The surface that this binder covered on its target, a RecX family transcriptional regulator from Vibrio, was built mostly from helices, with aromatic and aliphatic side chains lying among polar and charged ones. The binder, a 67-residue minibinder, lay across it as two helices joined by a loop. All structures and binding effects described here were computed, not measured.

Target sequence: MSKYNDTQIKRRIERILQRYPKATSKDVRQHLMLTVGVSYLYPYFIPFYENRLIDDSADIQRAIRTMMKKHLGFNVIAKRLSCEGYNFLQVEQALMLLQAKFEHVAQTKRCKIARFGLEQPIDEHHQSQMVMYLQKKGHRLTDIWSVLRDERFEC

Starting binder: MSFEEQLIAALEELGELSNKHMEKIIDIIKNGSKDGELQRKAVEQLIRLMKFVLRVTIEGIEKFVEQ

Folding the sequences together gives this model.
């Protein structure tokens, strides 16, 4: 691999950050004015992430808020954040904090009510439809079981 | 749904999650930086993220099986 190709892209990122010190990963990609995809550029961003020169924290938190409002489960939220070309250090930190405080049963309940209302399953077919939907939204089977069986009050 | 059907669905979801992350890593290998050190580092960090996400999902499946 030619050393000069990587140096040229690195220098362009440096110049962009000198002019726009608060640029996000998305902003930097836009200023590079290249038609290449996120996957092509991502390795060039690694040193800037490690040196804390690119801050995606606001974009990451906004994405989390949006996905929480859509009642998505932790697994889908984590999948989407990991695959969107954000600063990996900040994604990892955000997911660790989110995991520690994530109210899984409550989020599953919100998702179930928003799609199916307050009605509990009336038969096995109806239950299967609800379970399949909630799994696709990223909810854990244990939480789905709790919400559909109304057993979250057991002591 | 039976216990077996629910477990199969959860394992299929785990597989889909794994495949999504692998597709991104493969795309970086095929279409990313020609600098082997930067490429290797990017892949390592994305594998680290994938391992974290899969571990959380596997823990959820383990809790279901233990019920």
């Amino acid at each position: 691999m030619s050393k000069y190709n990587d140096t040229q892209i690195k220098r362009r990122i440096e110049r962009i950050l000198q002019r726009y010190p608060k640029a996000t990963s998305k902003d930097v990609r836009q200023h590079l004015m290249l038609t290449v995809g996120v996957s092509y550029l991502y390795p060039y961003f690694i040193p800037f992430y490690e040196n804390r020169l690119i801050d995606d924290s606001a974009d990451i938190q906004r994405a989390i808020r949006t996905m929480m409002k859509k009642h998505l489960g932790f697994n889908v939220i984590a999948k989407r954040l990991s695959c969107e070309g954000y600063n990996f250090l900040q994604v990892e930190q955000a997911l660790m904090l989110l995991q520690a405080k994530f109210e899984h049963v409550a989020q599953t309940k919100r998702c179930k009510i928003a799609r199916f209302g307050l009605e509990q399953p009336i038969d096995e077919h109806h239950q299967s439809q609800m379970v399949m939907y909630l799994q696709k939204k990223g909810h854990r089977l244990t939480d789905i079981w709790s919400v559909l069986r109304d057993e979250r009050f057991e002591c | 749904m039976s216990f077996e059907e629910q477990l199969i669905a959860a394992l299929e979801e785990l597989g889909e999650l794994s495949n999504k992350h692998m597709e991104k890593i493969i795309d970086i290998i095929k279409n990313g930086s020609k600098d082997g050190e930067l490429q290797r580092k990017a892949v390592e960090q994305l594998i680290r993220l994938m391992k974290f996400v899969l571990r959380v999902t596997i823990e959820g499946i383990e809790k279901f099986v233990e019920q």

Each variant made one substitution in the binder and was compared with the running best, which at first was the starting design.

Leu38Ile, in the second helix, left predicted binding about the same. Leucine had rested against the target's Pro43, Tyr44 and Pro47, whereas isoleucine met Pro43 and Lys10. The two similar hydrophobic side chains seemed to offer an even trade, and Leu38 stayed.

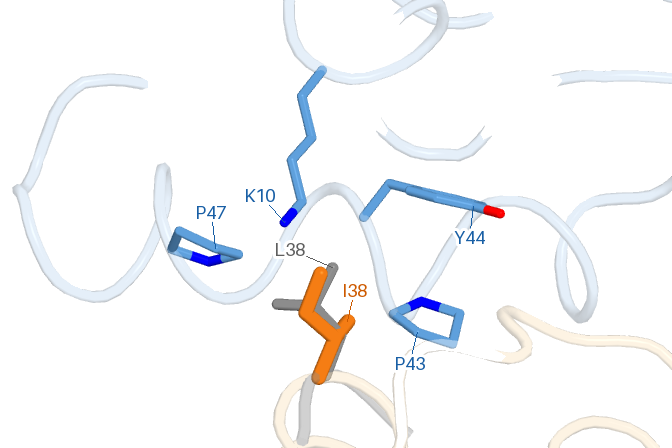
Leu38Ile, with the old side chain in gray, the new one in orange, and target residues Lys10, Pro43, Tyr44 and Pro47 in blue. Here and below, any dashes link polar atoms that lie close in one sampled model; some don't hold up in repeat predictions, and the text doesn't count them.

Lys63Ile made no real difference to predicted binding. Near the end of the second helix, lysine had sat close to another positive charge, the target's Arg140. Isoleucine removed that pairing but found no lasting partner, and the binder shifted on the target. The substitution was dropped.

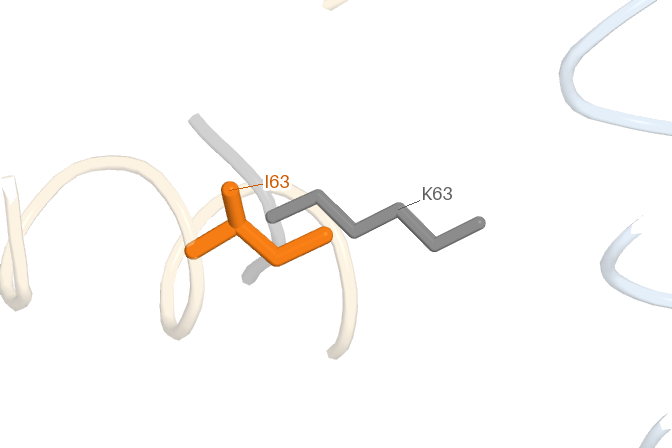
Lys63Ile, with the old binder laid onto the new pose and no target residue near enough to draw.

With Phe64Asn, predicted binding was weaker. This second-helix phenylalanine had only grazed the target's Thr142, yet the variant could not be placed on the target with confidence. So faint a contact hardly explained the result, though asparagine's poor fit in helices may have contributed. Phe64 was kept.

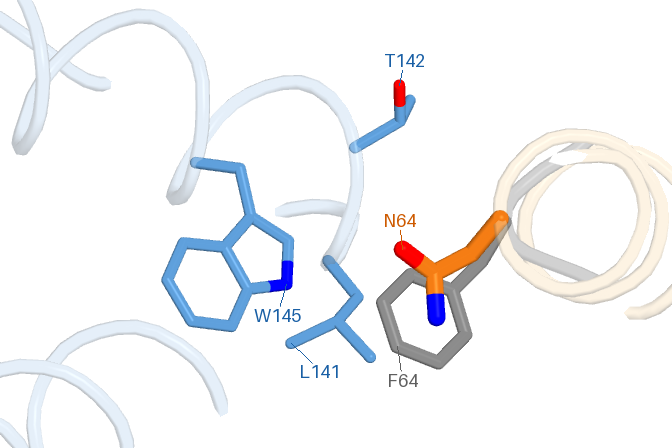
Phe64Asn beside the target's Leu141, Thr142 and Trp145.

Met1Lys, at the binder's amino terminus, weakened predicted binding. Methionine had lain against the target's Val131, and with lysine no reliable pose emerged. A charged side chain plausibly suited that hydrophobic neighbor less well, and methionine remained.

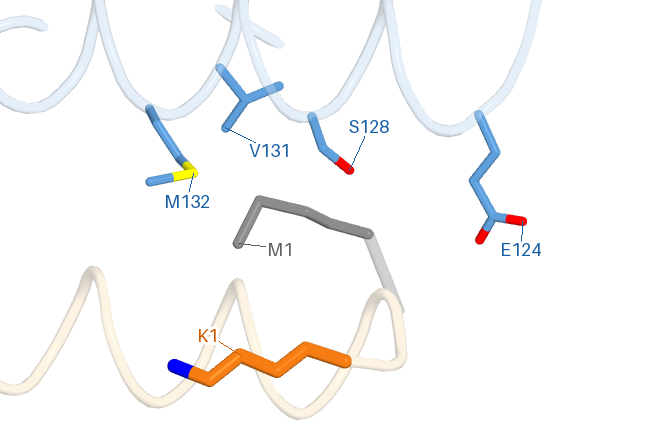
Met1Lys laid onto the earlier design's pose, near target residues Glu124, Ser128, Val131 and Met132.

Lys34Ser, in the connecting loop, held predicted binding about level. Lysine had merely brushed the target's Tyr44, and serine was just as loosely engaged with Tyr44 and Asp6. The starting design was still the running best.

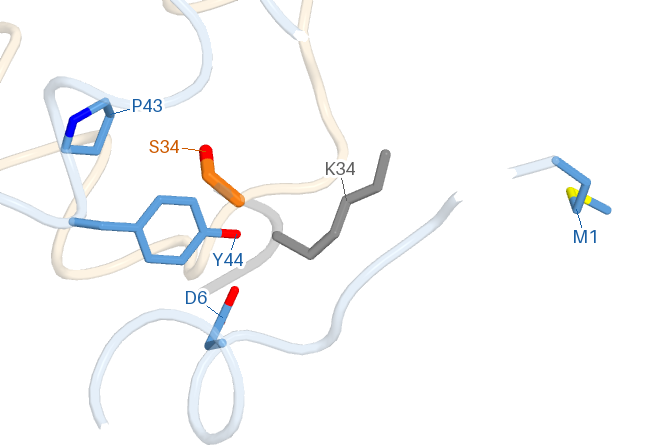
Lys34Ser with the target's Asp6, Pro43 and Tyr44.

Thr57Gln gave stronger predicted binding and became the running best. From the second helix, threonine had scarcely reached the target's Asn75, while glutamine settled against it. The binder's Lys24 also gained a hydrogen bond to the backbone of target Cys83. Longer reach may have helped, as may the removal of threonine, whose branching next to the backbone is unfavorable in helices.

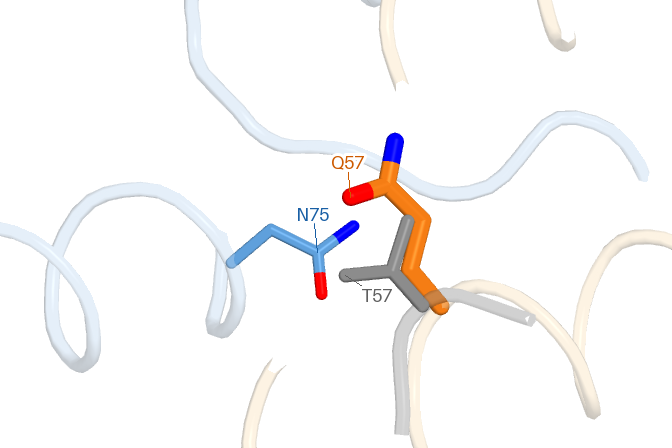
Thr57Gln next to the target's Asn75.

Asp27Glu, in the first helix, had little effect on predicted binding. Both acidic side chains lay against the target's Ser39 and hydrogen-bonded to it, so the extra length apparently offered no advantage. Asp27 was retained.

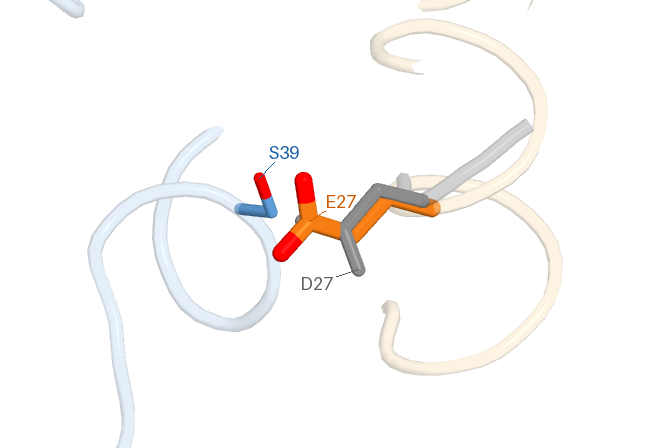
Asp27Glu and the target's Ser39.

Gln57Ser was predicted to bind about as well as the running best, although serine gave up most of the contact with the target's Asn75. This suggested that the earlier gain owed more to losing threonine than to reaching Asn75. Gln57 was carried forward.

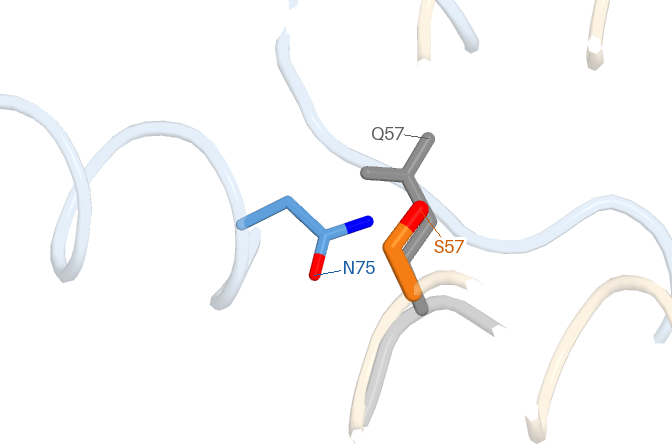
Gln57Ser alongside target residue Asn75.

Gln6Lys, early in the first helix, strengthened predicted binding. In the running best, glutamine had leaned on the target's Leu141, whereas lysine lay against Trp145, an aromatic partner that can suit both its long chain and its positive charge. The binder also shifted, giving up some contacts while its Glu13 formed hydrogen bonds to target Gln135 and the backbone of Leu141. The benefit may have come partly from that rearrangement. This variant became the running best.

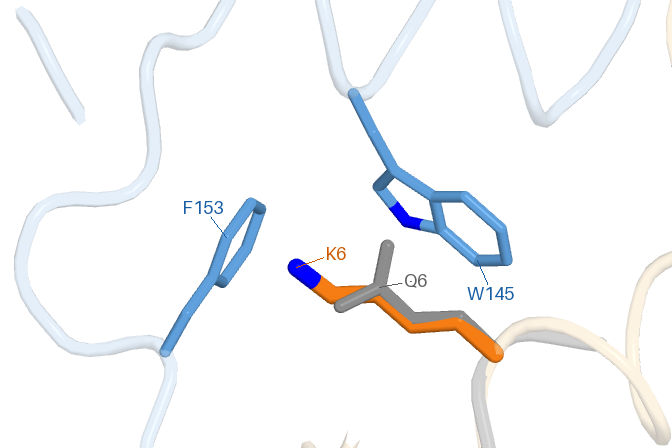
Gln6Lys near the target's Trp145 and Phe153, with the old binder laid onto the new pose.

Gly60Asp led to weaker predicted binding. Glycine, in the second helix, had made only glancing contact with the target's Arg140 and Thr142. Aspartate pressed against Arg140, seemingly a good charge match, but the binder moved and its Glu13 lost the hydrogen bonds to target Gln135 and Leu141. That loss probably outweighed the new contact, and glycine stayed.

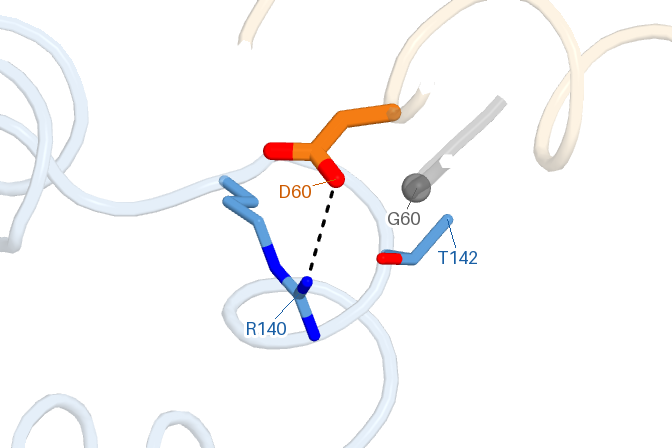
Gly60Asp with target residues Arg140 and Thr142.

With Lys20Phe, predicted binding became far stronger. In the running best, this first-helix lysine had no consistent partner. Phenylalanine packed against the target's Lys79 and Cys83, and the binder's Lys24 gained a hydrogen bond to the backbone of target Ser82. The ring likely suited the cysteine and the hydrocarbon stretch of Lys79 better than another positive charge did. The variant took over as the running best.

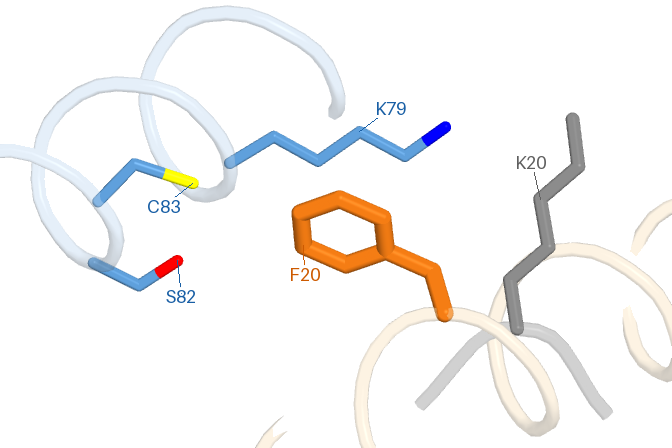
Lys20Phe beside the target's Lys79, Ser82 and Cys83.

Ile28Leu left predicted binding essentially unchanged. Late in the first helix, isoleucine had touched the target's Ser39 and Pro43, while leucine kept only Pro43. A new hydrogen bond from binder Ser33 to target Tyr44 may have offset the difference. Ile28 remained.

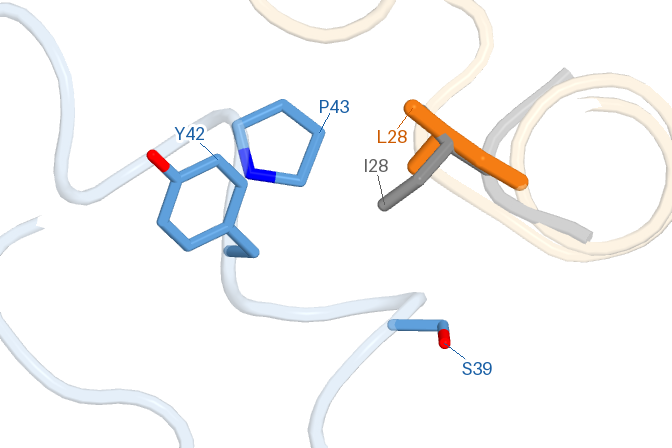
Ile28Leu near target residues Ser39, Tyr42 and Pro43.

Glu13Lys made predicted binding far weaker. From the first helix, glutamate had nestled against the target's Gln135, Arg140 and Leu141, hydrogen-bonding to Gln135 and the Leu141 backbone. Lysine kept only a faint touch on Gln135. Its side chain cannot accept hydrogen bonds, and it brought positive charge to a site bordered by arginine, both likely reasons for the large loss. Glu13 was kept.

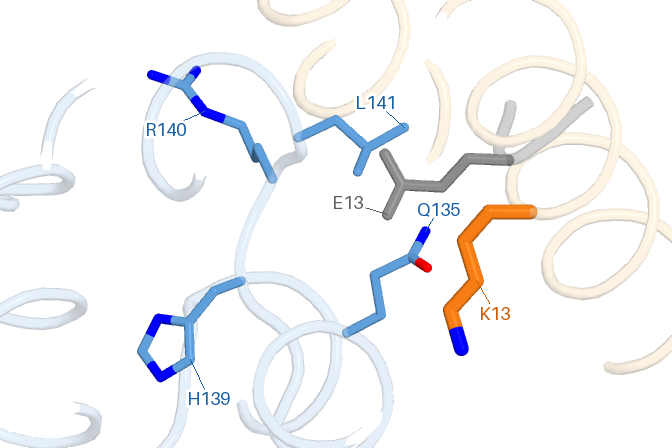
Glu13Lys with the target's Gln135, His139, Arg140 and Leu141.

Ser33Asp, in the loop, produced no clear change in predicted binding. Serine had hydrogen-bonded to the target's Asp6 and rested on Pro43 and Tyr44. Aspartate held on to Tyr44 but put a like charge near Asp6. These seemingly poorer contacts did not explain the even result, and the substitution was not adopted.

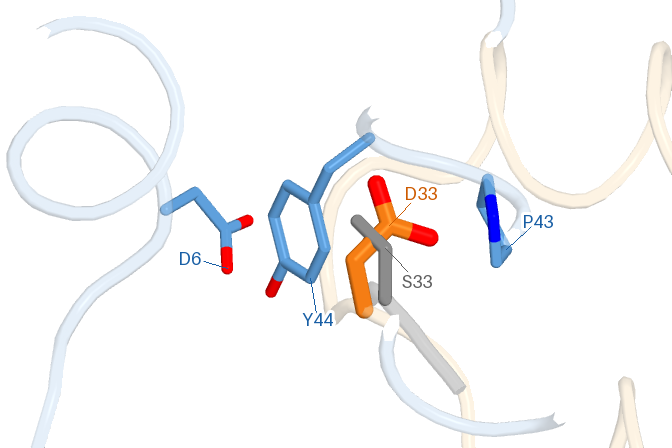
Ser33Asp alongside the target's Asp6, Pro43 and Tyr44.

With Lys24Gln, predicted binding stayed much as it was. The first-helix lysine had lain against the target's Ser82 and Cys83 and hydrogen-bonded to the Ser82 backbone. Glutamine lost the packing but preserved that bond and also bonded to the serine's side chain, so a positive charge seemed dispensable here. The running best kept Lys24.

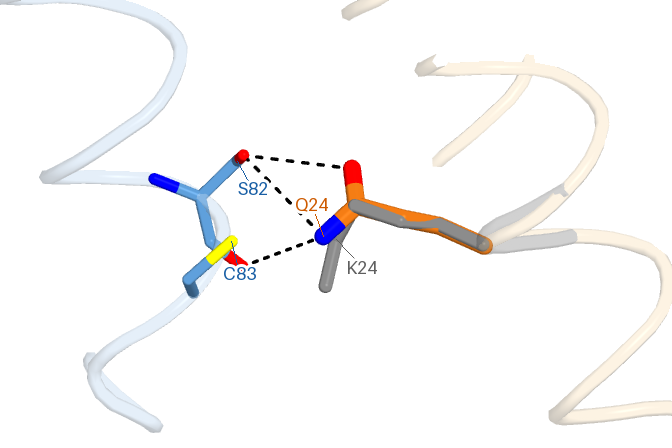
Lys24Gln next to target residues Ser82 and Cys83.

Ile61Glu, in the second helix, left predicted binding far weaker. Isoleucine had only grazed the target's Thr142, too little contact to explain why the variant could not be placed reliably. A charge in place of a hydrophobic side chain may have disturbed the binder's own packing. Ile61 stayed.

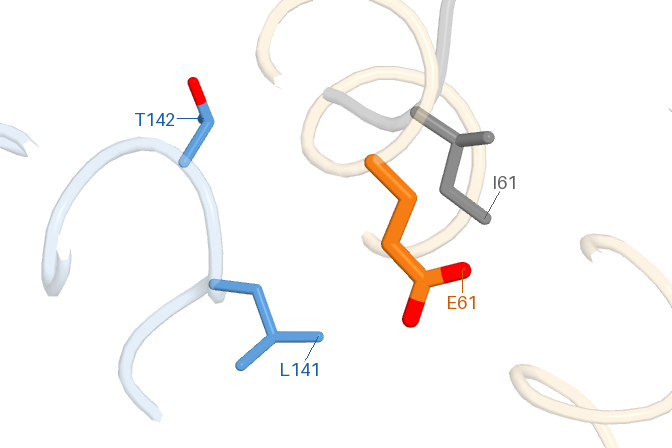
Ile61Glu near the target's Leu141 and Thr142.

His21Tyr resulted in stronger predicted binding and was carried forward. Histidine, in the first helix, had only skimmed the target's Ser82. Tyrosine packed against it and formed hydrogen bonds to both Ser82 and the backbone of target Ala78, while the binder's Leu17 regained contact with target Lys79. The longer, hydroxyl-tipped side chain probably bridged a gap that histidine could not.

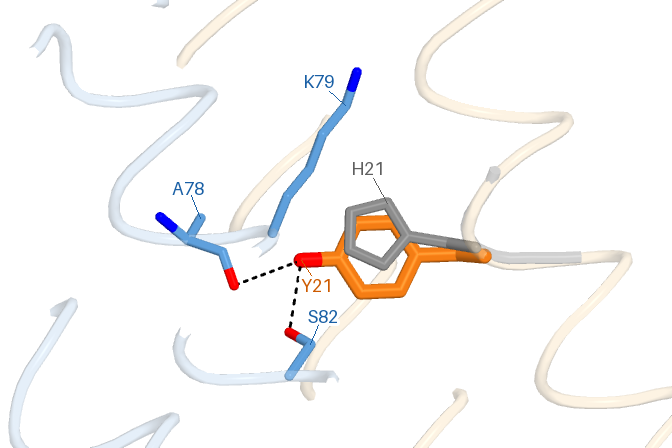
His21Tyr with the target's Ala78, Lys79 and Ser82.

The best design overall combined Gln6Lys, Lys20Phe, His21Tyr and Thr57Gln. Its predicted binding was far stronger than that of the starting design, and its interface was modelled with confidence.

Final binder: MSFEEKLIAALEELGELSNFYMEKIIDIIKNGSKDGELQRKAVEQLIRLMKFVLRVQIEGIEKFVEQ

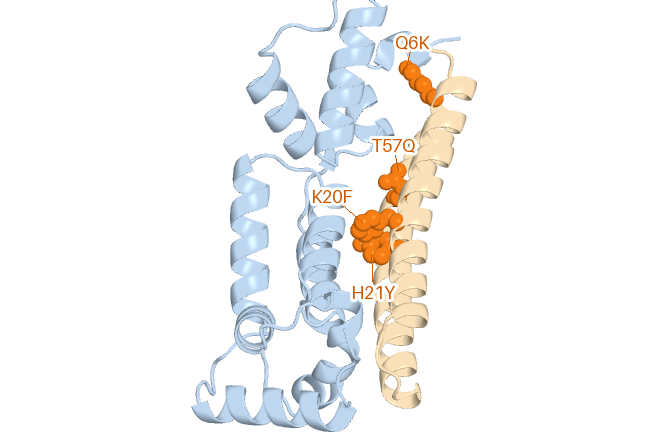
The whole final complex, with the target in pale blue, the binder in pale orange and the side chains that differ from the start as orange spheres.

Against this target, the predictions favored above all a well-matched first helix. Binder position 20 did best with a hydrophobic ring against the target's Lys79 and Cys83, and position 21 with a tyrosine able to hydrogen-bond to target Ala78 and Ser82. Position 13 called for glutamate facing target Gln135 and the Leu141 backbone, and position 6 preferred lysine beside target Trp145. At position 24, either lysine or glutamine served as a hydrogen-bond donor.

On the second helix, the predictions favored glutamine or serine over threonine at position 57, glycine over aspartate at 60, isoleucine over glutamate at 61, and phenylalanine over asparagine at 64. The final model also set binder Leu49, Phe52 and Val56 against a hydrophobic stretch including target Phe74, Phe88, Val91, Leu95 and Met96, with salt bridges from binder Lys41 and Arg48 to target Glu50 and Glu92, although no variant tested those positions.

The substitutions tried in the connecting loop, and conservative ones nearby, mattered little. What the predictions argued against was reversing the charge at binder position 13, introducing acidic side chains at 60 or 61, and trading the hydrophobic residues at 1 and 64 for charged or polar ones.